# Refining a nanobody against an Hpt domain

The starting design was a 113-residue nanobody (VHH) modelled against an Hpt domain-containing protein from Desulfobacterales. All structures here were predicted, and every binding outcome was inferred from them rather than measured.

Target sequence: MPMNLSNMAEKLGLDVKECEEILNLFIDTTVSDLDTLGRGIQDEDASLVVQSSHSIKGASANLGFQEISSAARGIEMKARQGILAGAREAADVIRHQLESLKEVRNP

Starting nanobody: EVQLVESGGGVVQPGGSLRLSCVASRITVSDNVMAWYRQTPGNQRDWLATILSNGATVYADSVKGRFTVSRDNAKNTVYLQMNSLRPEDTALYYCRDIFGNYWGQGTLVTVSS

The two are predicted to dock like this:
């Protein structure tokens, strides 16, 4: 994700202010979904992990954040089979990618 | 092939309310990032509000607190609830599938006394 907000807006076909607001919303809601996912892992609640990872996958795919979307998809696929092994590590990858997006806001 | 059809525009007095509808075909609104824009003659389109696939919403400062974007997934429809309307809200209002880059034809809102 090494780009500034202006370049991201151009890539996404948005004006800069629209892009900033959408990016902020995505970051905030993805942090919330990651917290829910973490709770699902702790409680061994595969359904909650499916729901939260599915939400992250969909929103990130729409915005073109493929690394986030791929990690979320992997969590979702395993969780649908009742498998939560590796989910915390994959969620940490997503959280790290979100820090890169925060840098796009504040270059 | 993808069509977005806006409706619900009309003439309303200042302080009034309108609800705009955007009915989509060939896409599912809950799988996409949908947004509302408006345009006055001689000006560029202004972004108003966006609803993400996960249901989260964000608004331009000019309409925050007065406008609400929502959707009805069963009807494949996105709404824009406009309250406390002002003459400067007079515009042609458009629905957009942002990343598919599909636009509707627009619905006219006129706010006048």
């Amino acid at each position: 994700m090494p780009m500034n907000l202006s370049n991201m807006a151009e890539k996404l076909g948005l004006d800069v202010k629209e892009c900033e607001e959408i990016l902020n919303l995505f970051i905030d809601t993805t942090v919330s979904d990651l917290d829910t996912l973490g709770r699902g892992i702790q409680d061994e609640d595969a359904s909650l992990v499916v729901q939260s990872s599915h939400s992250i996958k969909g929103a990130s795919a729409n915005l073109g954040f493929q690394e986030i979307s791929s990690a979320a998809r992997g969590i979702e696929m395993k969780a649908r089979q009742g498998i939560l092994a590796g989910a915390r590590e994959a969620a940490d990858v997503i959280r790290h990618q979100l820090e890169s997006l925060k840098e796009v806001r504040n270059p | 092939e993808v069509q977005l059809v806006e409706s619900g525009g009309g003439v309303v007095q200042p302080g009034g309310s309108l609800r705009l509808s955007c009915v989509a075909s060939r896409i599912t609104v809950s799988d996409n990032v949908m947004a509302w824009y408006r345009q006055t003659p001689g000006n560029q389109r202004d972004w108003l509000a966006t609803i993400l696939s996960n249901g989260a919403t964000v608004y331009a400062d000019s309409v925050k607190g007065r406008f609400t974007v929502s959707r009805d997934n069963a009807k494949n429809t996105v709404y824009l609830q406009m309250n406390s309307l002002r003459p400067e809200d007079t515009a042609l209002y458009y629905c957009r599938d942002i990343f598919g880059n599909y636009w509707g034809q627009g619905t006219l809102v006129t706010v006048s006394s």

Residues are numbered sequentially along each chain, not by an antibody scheme.

The nanobody lay across a mostly helical surface. Its framework residues Tyr37 and Trp47 met the target's Glu18, and Trp47 also reached Glu21. In CDR2, Thr50, Leu52, Ala56 and Val58 covered the target's Glu21, Ile22 and Leu25, while Asn54 hydrogen-bonded to Thr29. CDR3 engaged the target from Leu12 to Leu14, largely a loop, and all three CDRs converged on the target's Asn62.

Each variant carried one or more nanobody substitutions and was compared with the template, the best design up to that point.

## CDR2 and the target's Leu25

With V58F, predicted binding came out far weaker than for the template. Val58 had rested against the target's Glu21 and Leu25, whereas the phenylalanine variant had no reliable pose. A large ring may not fit where a compact side chain lay against the helix.

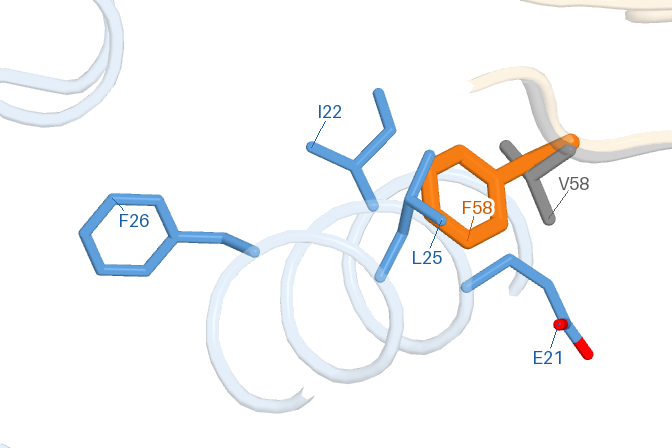
V58F laid onto the template's pose near target Glu21, Ile22, Leu25 and Phe26, with the old side chain gray, the new one orange and target residues blue. Only one of the repeated predictions is pictured each time, with dashes for its possible hydrogen bonds; only those that persist from model to model count as bonds in the text.

Binding was next evaluated for L52Y, which hurt it badly in the prediction. Leu52 had made a nonpolar contact with the target's Leu25, and with tyrosine the complex could not be modelled with confidence. The rigid ring and its hydroxyl probably suited this greasy patch less well than leucine.

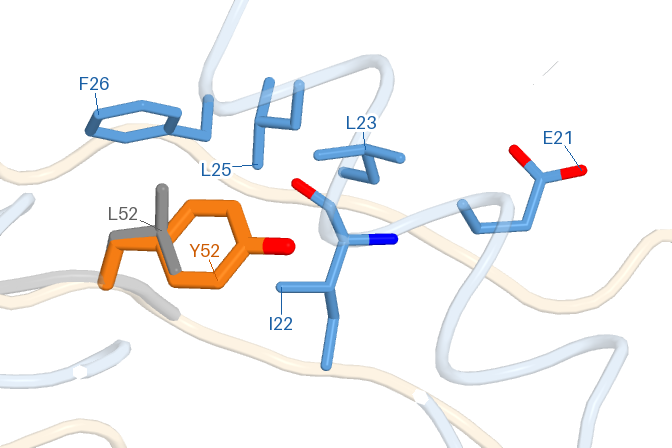
L52Y laid onto the template's pose near target Ile22, Leu25 and Phe26.

## The loops around the target's Asn62 and Thr29

When the nanobody acquired F99L, the complex was predicted to be more stable. Phe99 in CDR3 had touched the target's Leu12, Asn62 and Leu63, and leucine kept only Asn62. However, the nanobody's Ser53 gained a hydrogen bond to the backbone of target Ala59, suggesting that a smaller side chain let the nanobody settle differently. This variant became the template.

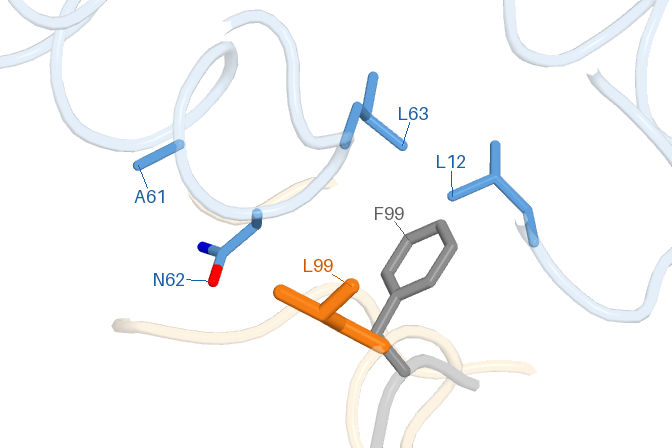
F99L beside target Leu12, Asn62 and Leu63.

Once T28S, N32H and A56G were introduced together, the nanobody became a tighter binder in the model. In CDR1, position 28 had no steady target contact in either form, and position 32 only grazed the target's Asn62 before and after. Ala56 had leaned on target Leu25, while glycine just brushed Leu25 and Thr29. The nanobody's Val33 also gained a backbone hydrogen bond to Asn62. No single substitution could be credited, and all three were carried forward.

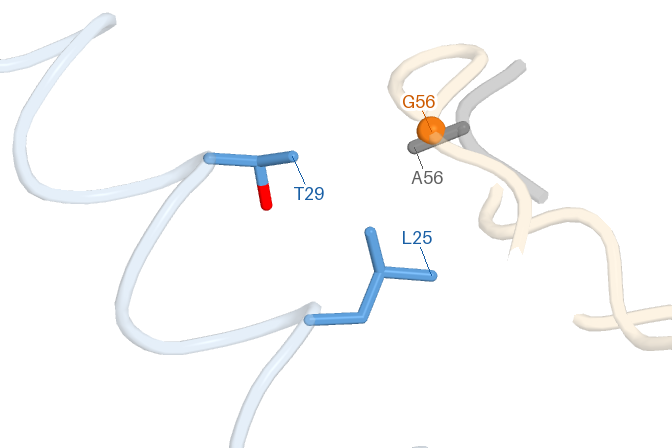
A56G, one of the three substitutions, beside target Leu25 and Thr29.

## CDR3 and the target's Leu12 to Leu14

For the I98V variant, predicted affinity declined sharply. Ile98 had packed against the target's Leu14, but valine, one carbon shorter, only skimmed Leu12 and Leu14. The position seemed to need enough reach to make a firm hydrophobic contact.

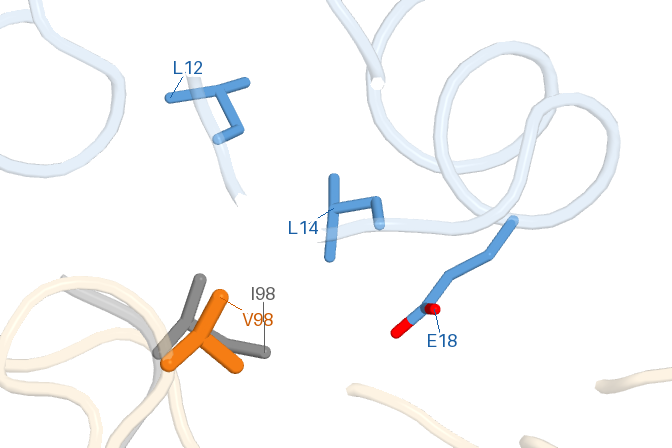
I98V beside target Leu12, Leu14 and Glu18.

With I98L, computed binding was about equal to the template's. Leucine is the same size as isoleucine and preserved the contact with target Leu14. Taken with the valine result, this suggested that reach mattered more than where the side chain branched. The template kept Ile98.

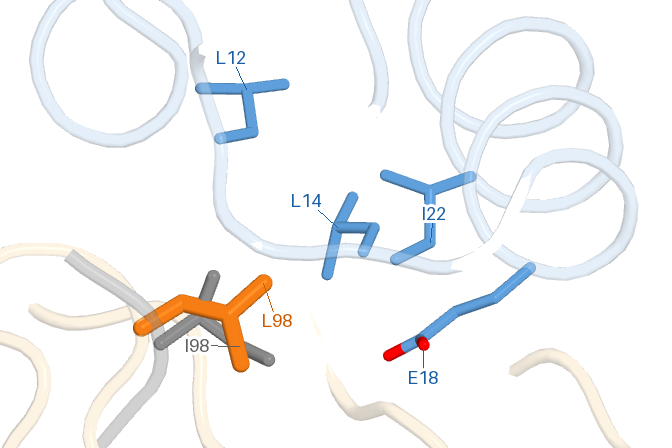
I98L beside target Leu12, Leu14, Glu18 and Ile22.

R96I was evaluated next and greatly harmed predicted binding. Arg96 had hydrogen-bonded to the backbone of target Gly13, and the variant gave no dependable pose. Loops often expose carbonyl oxygens that a long arginine can reach. Isoleucine is shorter and has no side-chain donor, which plausibly cost the nanobody an anchor.

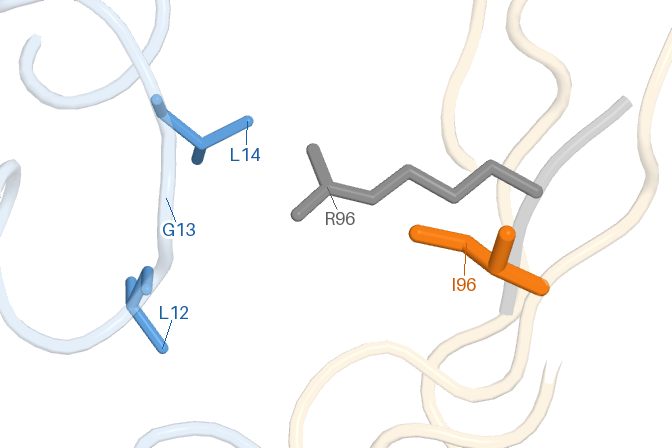
R96I beside target Leu12, Gly13 and Leu14.

With L99P in place, the modelled complex was far more stable. Proline sat against the target's Asn62 just as leucine had, so the contacts did not explain the gain. Its ring restricts the backbone and may have held CDR3 in a suitable shape, and it also continued the trend toward less bulk at this position. Pro99 entered the template.

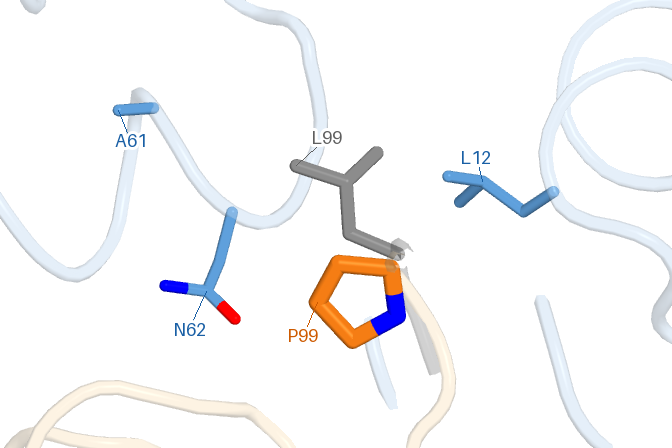
L99P beside target Leu12, Ala61 and Asn62.

## CDR2 along the target helix

Once T57S was introduced, the nanobody was predicted to be a weaker binder. Both threonine and serine lay at the edge of the target's Leu25, and the nanobody's Asn54 even gained packing against target Thr29. The contacts offered no clear reason for the loss, though threonine's branched side chain may have helped steady the local backbone.

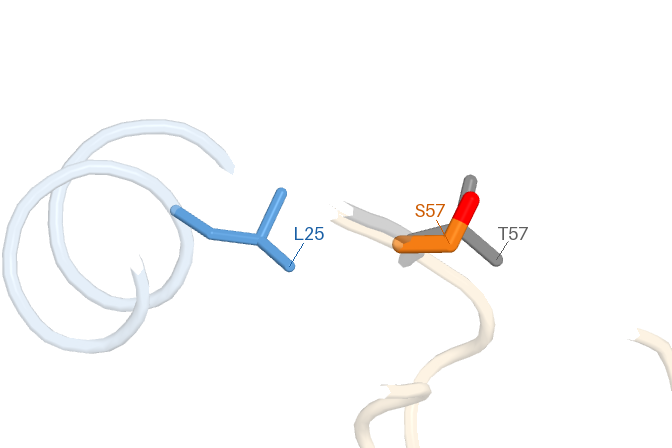
T57S beside target Leu25.

For the G56V variant, expected affinity fell steeply. Gly56 had sat just within reach of the target's Leu25 and Thr29, and valine left the model without a trustworthy pose. Alanine had been accommodated here earlier, so the trouble may have been valine's branched bulk, either crowding the helix or straining the CDR2 turn.

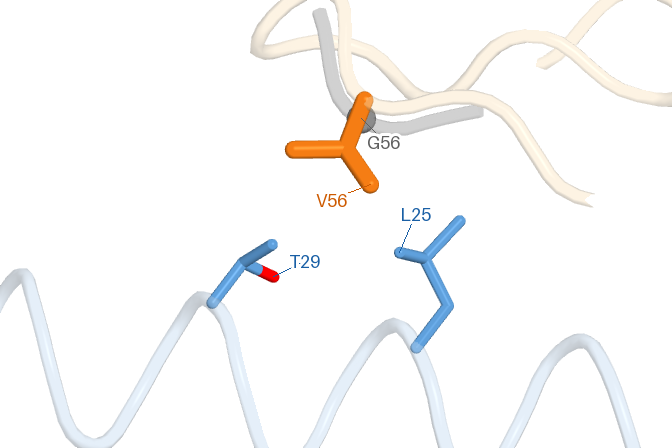
G56V laid onto the template's pose near target Leu25 and Thr29.

With S53G, T57S and V58L combined, predicted binding was much weaker than for the template. The original residues had bonded to the backbone of target Ala59, grazed Leu25, and packed against Glu21 and Leu25, respectively. No reliable pose emerged for the variant. Glycine removed a hydroxyl, leucine added bulk, and T57S had already been unfavorable alone, so the loss could not be pinned on one change.

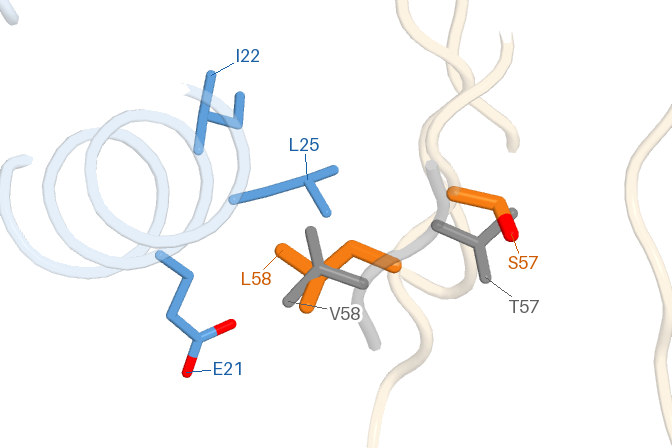
V58L and T57S, two of the three substitutions, near target Glu21, Ile22 and Leu25.

Binding was then computed for L52R, which damaged it severely. In this template, Leu52 lay against both Leu25 and Phe26 of the target, while the arginine variant could not be placed confidently. Burying a charge against nonpolar residues is costly. As with tyrosine, a larger and more polar side chain appeared to be a poor match.

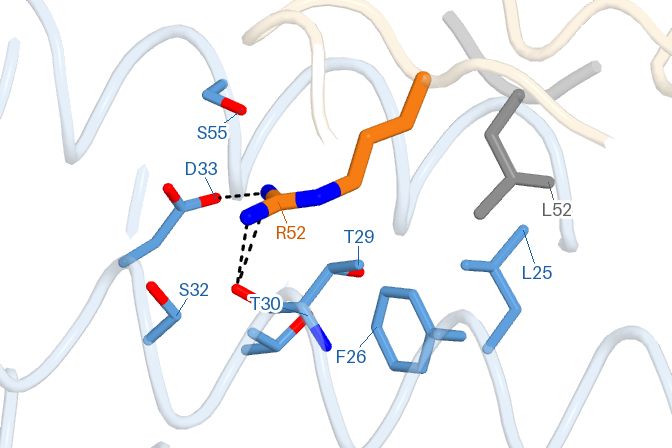
L52R near target Leu25, Phe26, Thr29 and Asp33.

## CDR1, CDR2 and the helices they face

When the nanobody acquired H32S, the complex was predicted to become more stable. Serine, like histidine, made only glancing contact with the target's Asn62, and the nanobody's Val33 lost its backbone hydrogen bond to that residue. The contacts therefore did not account for the improvement, although a small side chain may have fitted CDR1 more easily. Ser32 was carried forward.

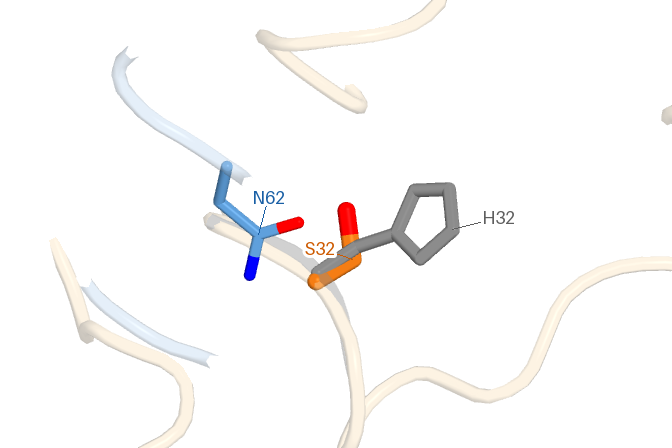
H32S beside target Asn62.

Once N54G, T57L and V58Y were introduced, the nanobody became a far weaker binder in the prediction, with no dependable pose. Glycine removed the side chain that had hydrogen-bonded to target Thr29. Leucine enlarged a residue at the margin of Leu25, and tyrosine put a ring where valine had met Glu21 and Leu25. The result echoed V58F, but any of the three could have contributed.

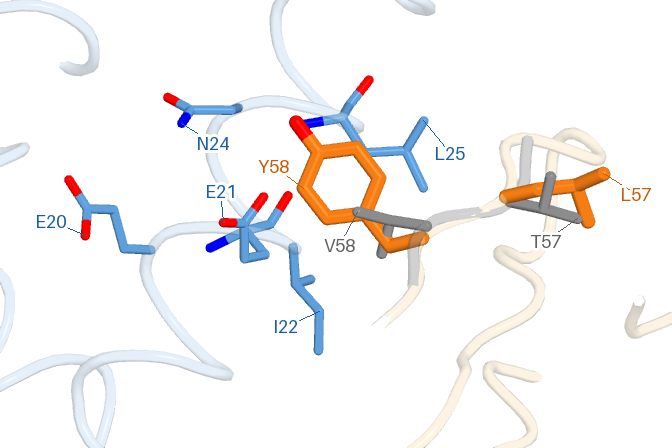
V58Y and T57L, two of the three substitutions, laid onto the template's pose near target Glu21, Asn24 and Leu25.

For the variant with T50W, S53Y and N54T, computed affinity dropped heavily. Thr50 had rested on the target's Ile22, Ser53 had bonded to the Ala59 backbone, and Asn54 had bonded to Thr29. The new complex could not be modelled reliably. Two large aromatics in place of small residues may have overfilled the interface, though neither was tested alone.

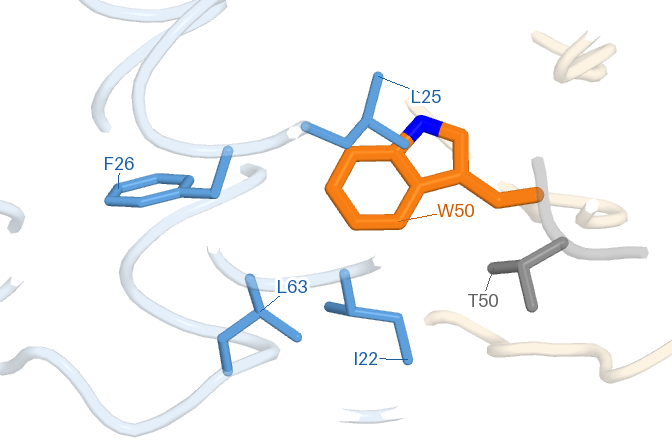
T50W, one of the three substitutions, near target Ile22, Leu25, Phe26 and Leu63.

With S32R, N54T and T57A, modelled binding came out far below the template's. Positions 32 and 57 still only brushed the target's Asn62 and Leu25, respectively. Thr54 lost asparagine's hydrogen bond to target Thr29 and sat loosely near Thr29, Asp33, Ser55 and Ala59. The nanobody's Arg96 also lost a bond that it made in the template to the backbone of target Leu12.

In exchange, the nanobody's Val33 regained its backbone bond to Asn62, and Val58 picked up target Ile22. The lost hydrogen bonds may have outweighed these gains, but the three substitutions could not be separated.

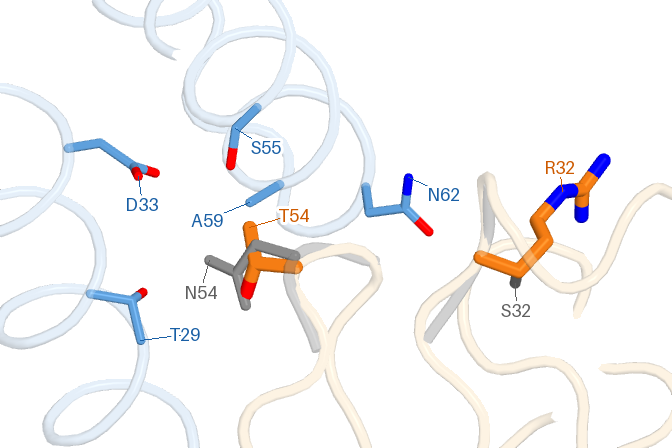
N54T and S32R, two of the three substitutions, near target Thr29, Asp33, Ala59 and Asn62.

N54E was evaluated alone and strongly impaired predicted binding. Glutamate lay against the target's Thr29 without the hydrogen bond that asparagine had made. The nanobody's Trp47 gained contact with target Lys17, but Leu52 lost Phe26, and Ser53 and Arg96 lost their bonds to the Ala59 and Leu12 backbones. A longer, negative side chain near the target's Asp33 may have shifted the whole nanobody.

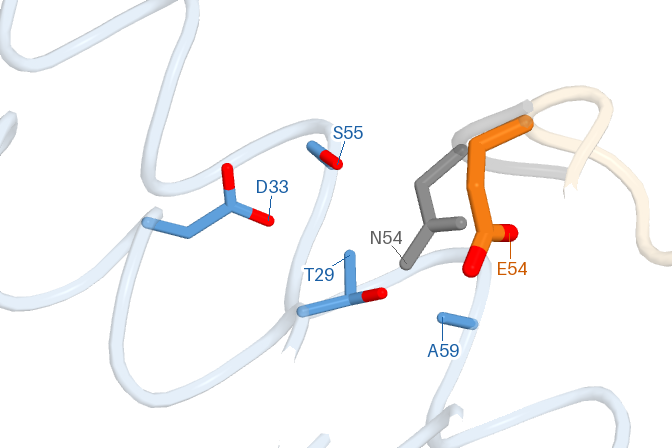
N54E beside target Thr29, Asp33, Ser55 and Ala59.

When V58F was introduced again, now on the current template, the predicted complex was much less stable. Valine's fit against target Glu21 and Leu25 once more gave way to an uncertain pose. The changes adopted in the meantime had apparently made no room for the ring.

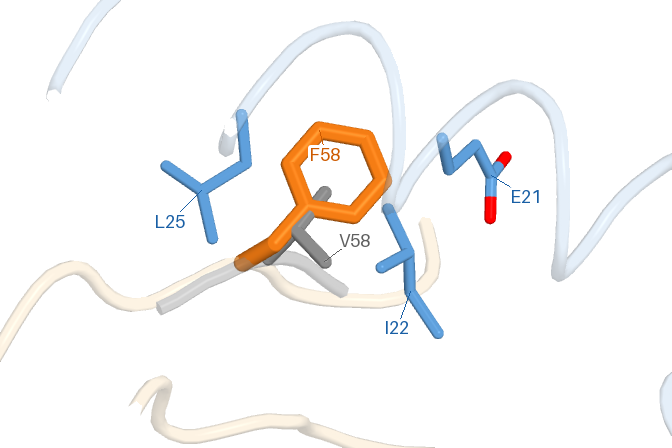
V58F beside target Glu21, Ile22 and Leu25.

## The interface as a whole

The best design was the template established by H32S. It differed from the start by T28S, N32S, A56G and F99P, had a confidently modelled interface, and was predicted to bind far better than the starting nanobody.

Final nanobody: EVQLVESGGGVVQPGGSLRLSCVASRISVSDSVMAWYRQTPGNQRDWLATILSNGGTVYADSVKGRFTVSRDNAKNTVYLQMNSLRPEDTALYYCRDIPGNYWGQGTLVTVSS

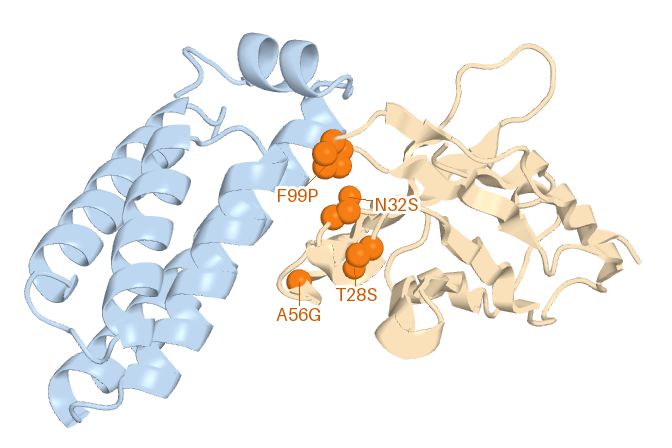
The whole final complex, with the target pale blue, the nanobody pale orange and the side chains that differ from the start shown as orange spheres.

Along the target helix, the predictions favored modest nonpolar side chains: the nanobody's Leu52 against Leu25 and Phe26, and Val58 against Glu21 and Leu25. Beside them, they favored keeping Thr57 and a neutral hydrogen-bonding Asn54 facing target Thr29. The nanobody's Ser53 bonded to the Ala59 backbone and Thr50 covered Ile22, although neither was varied alone. Framework Tyr37 and Trp47 stayed against the target's glutamates and were never substituted.

At the target's loop, the predictions favored a long donor, Arg96, for the Leu12 and Gly13 backbones, and isoleucine or leucine at nanobody position 98 to reach Leu14. Around target Asn62, where the nanobody's Asp31 and Val33 also made contact, they favored compact residues: proline at 99 and serine at 32.

The changes to avoid, according to these models, were an aromatic ring at nanobody position 58, a large polar or charged residue at 52, branched bulk at 56, a negative charge at 54, loss of the donor at 96 and a shorter side chain at 98. Overall, the predictions favored a close fit that preserved the hydrogen bonds to the target's backbone over larger side chains that might cover more surface.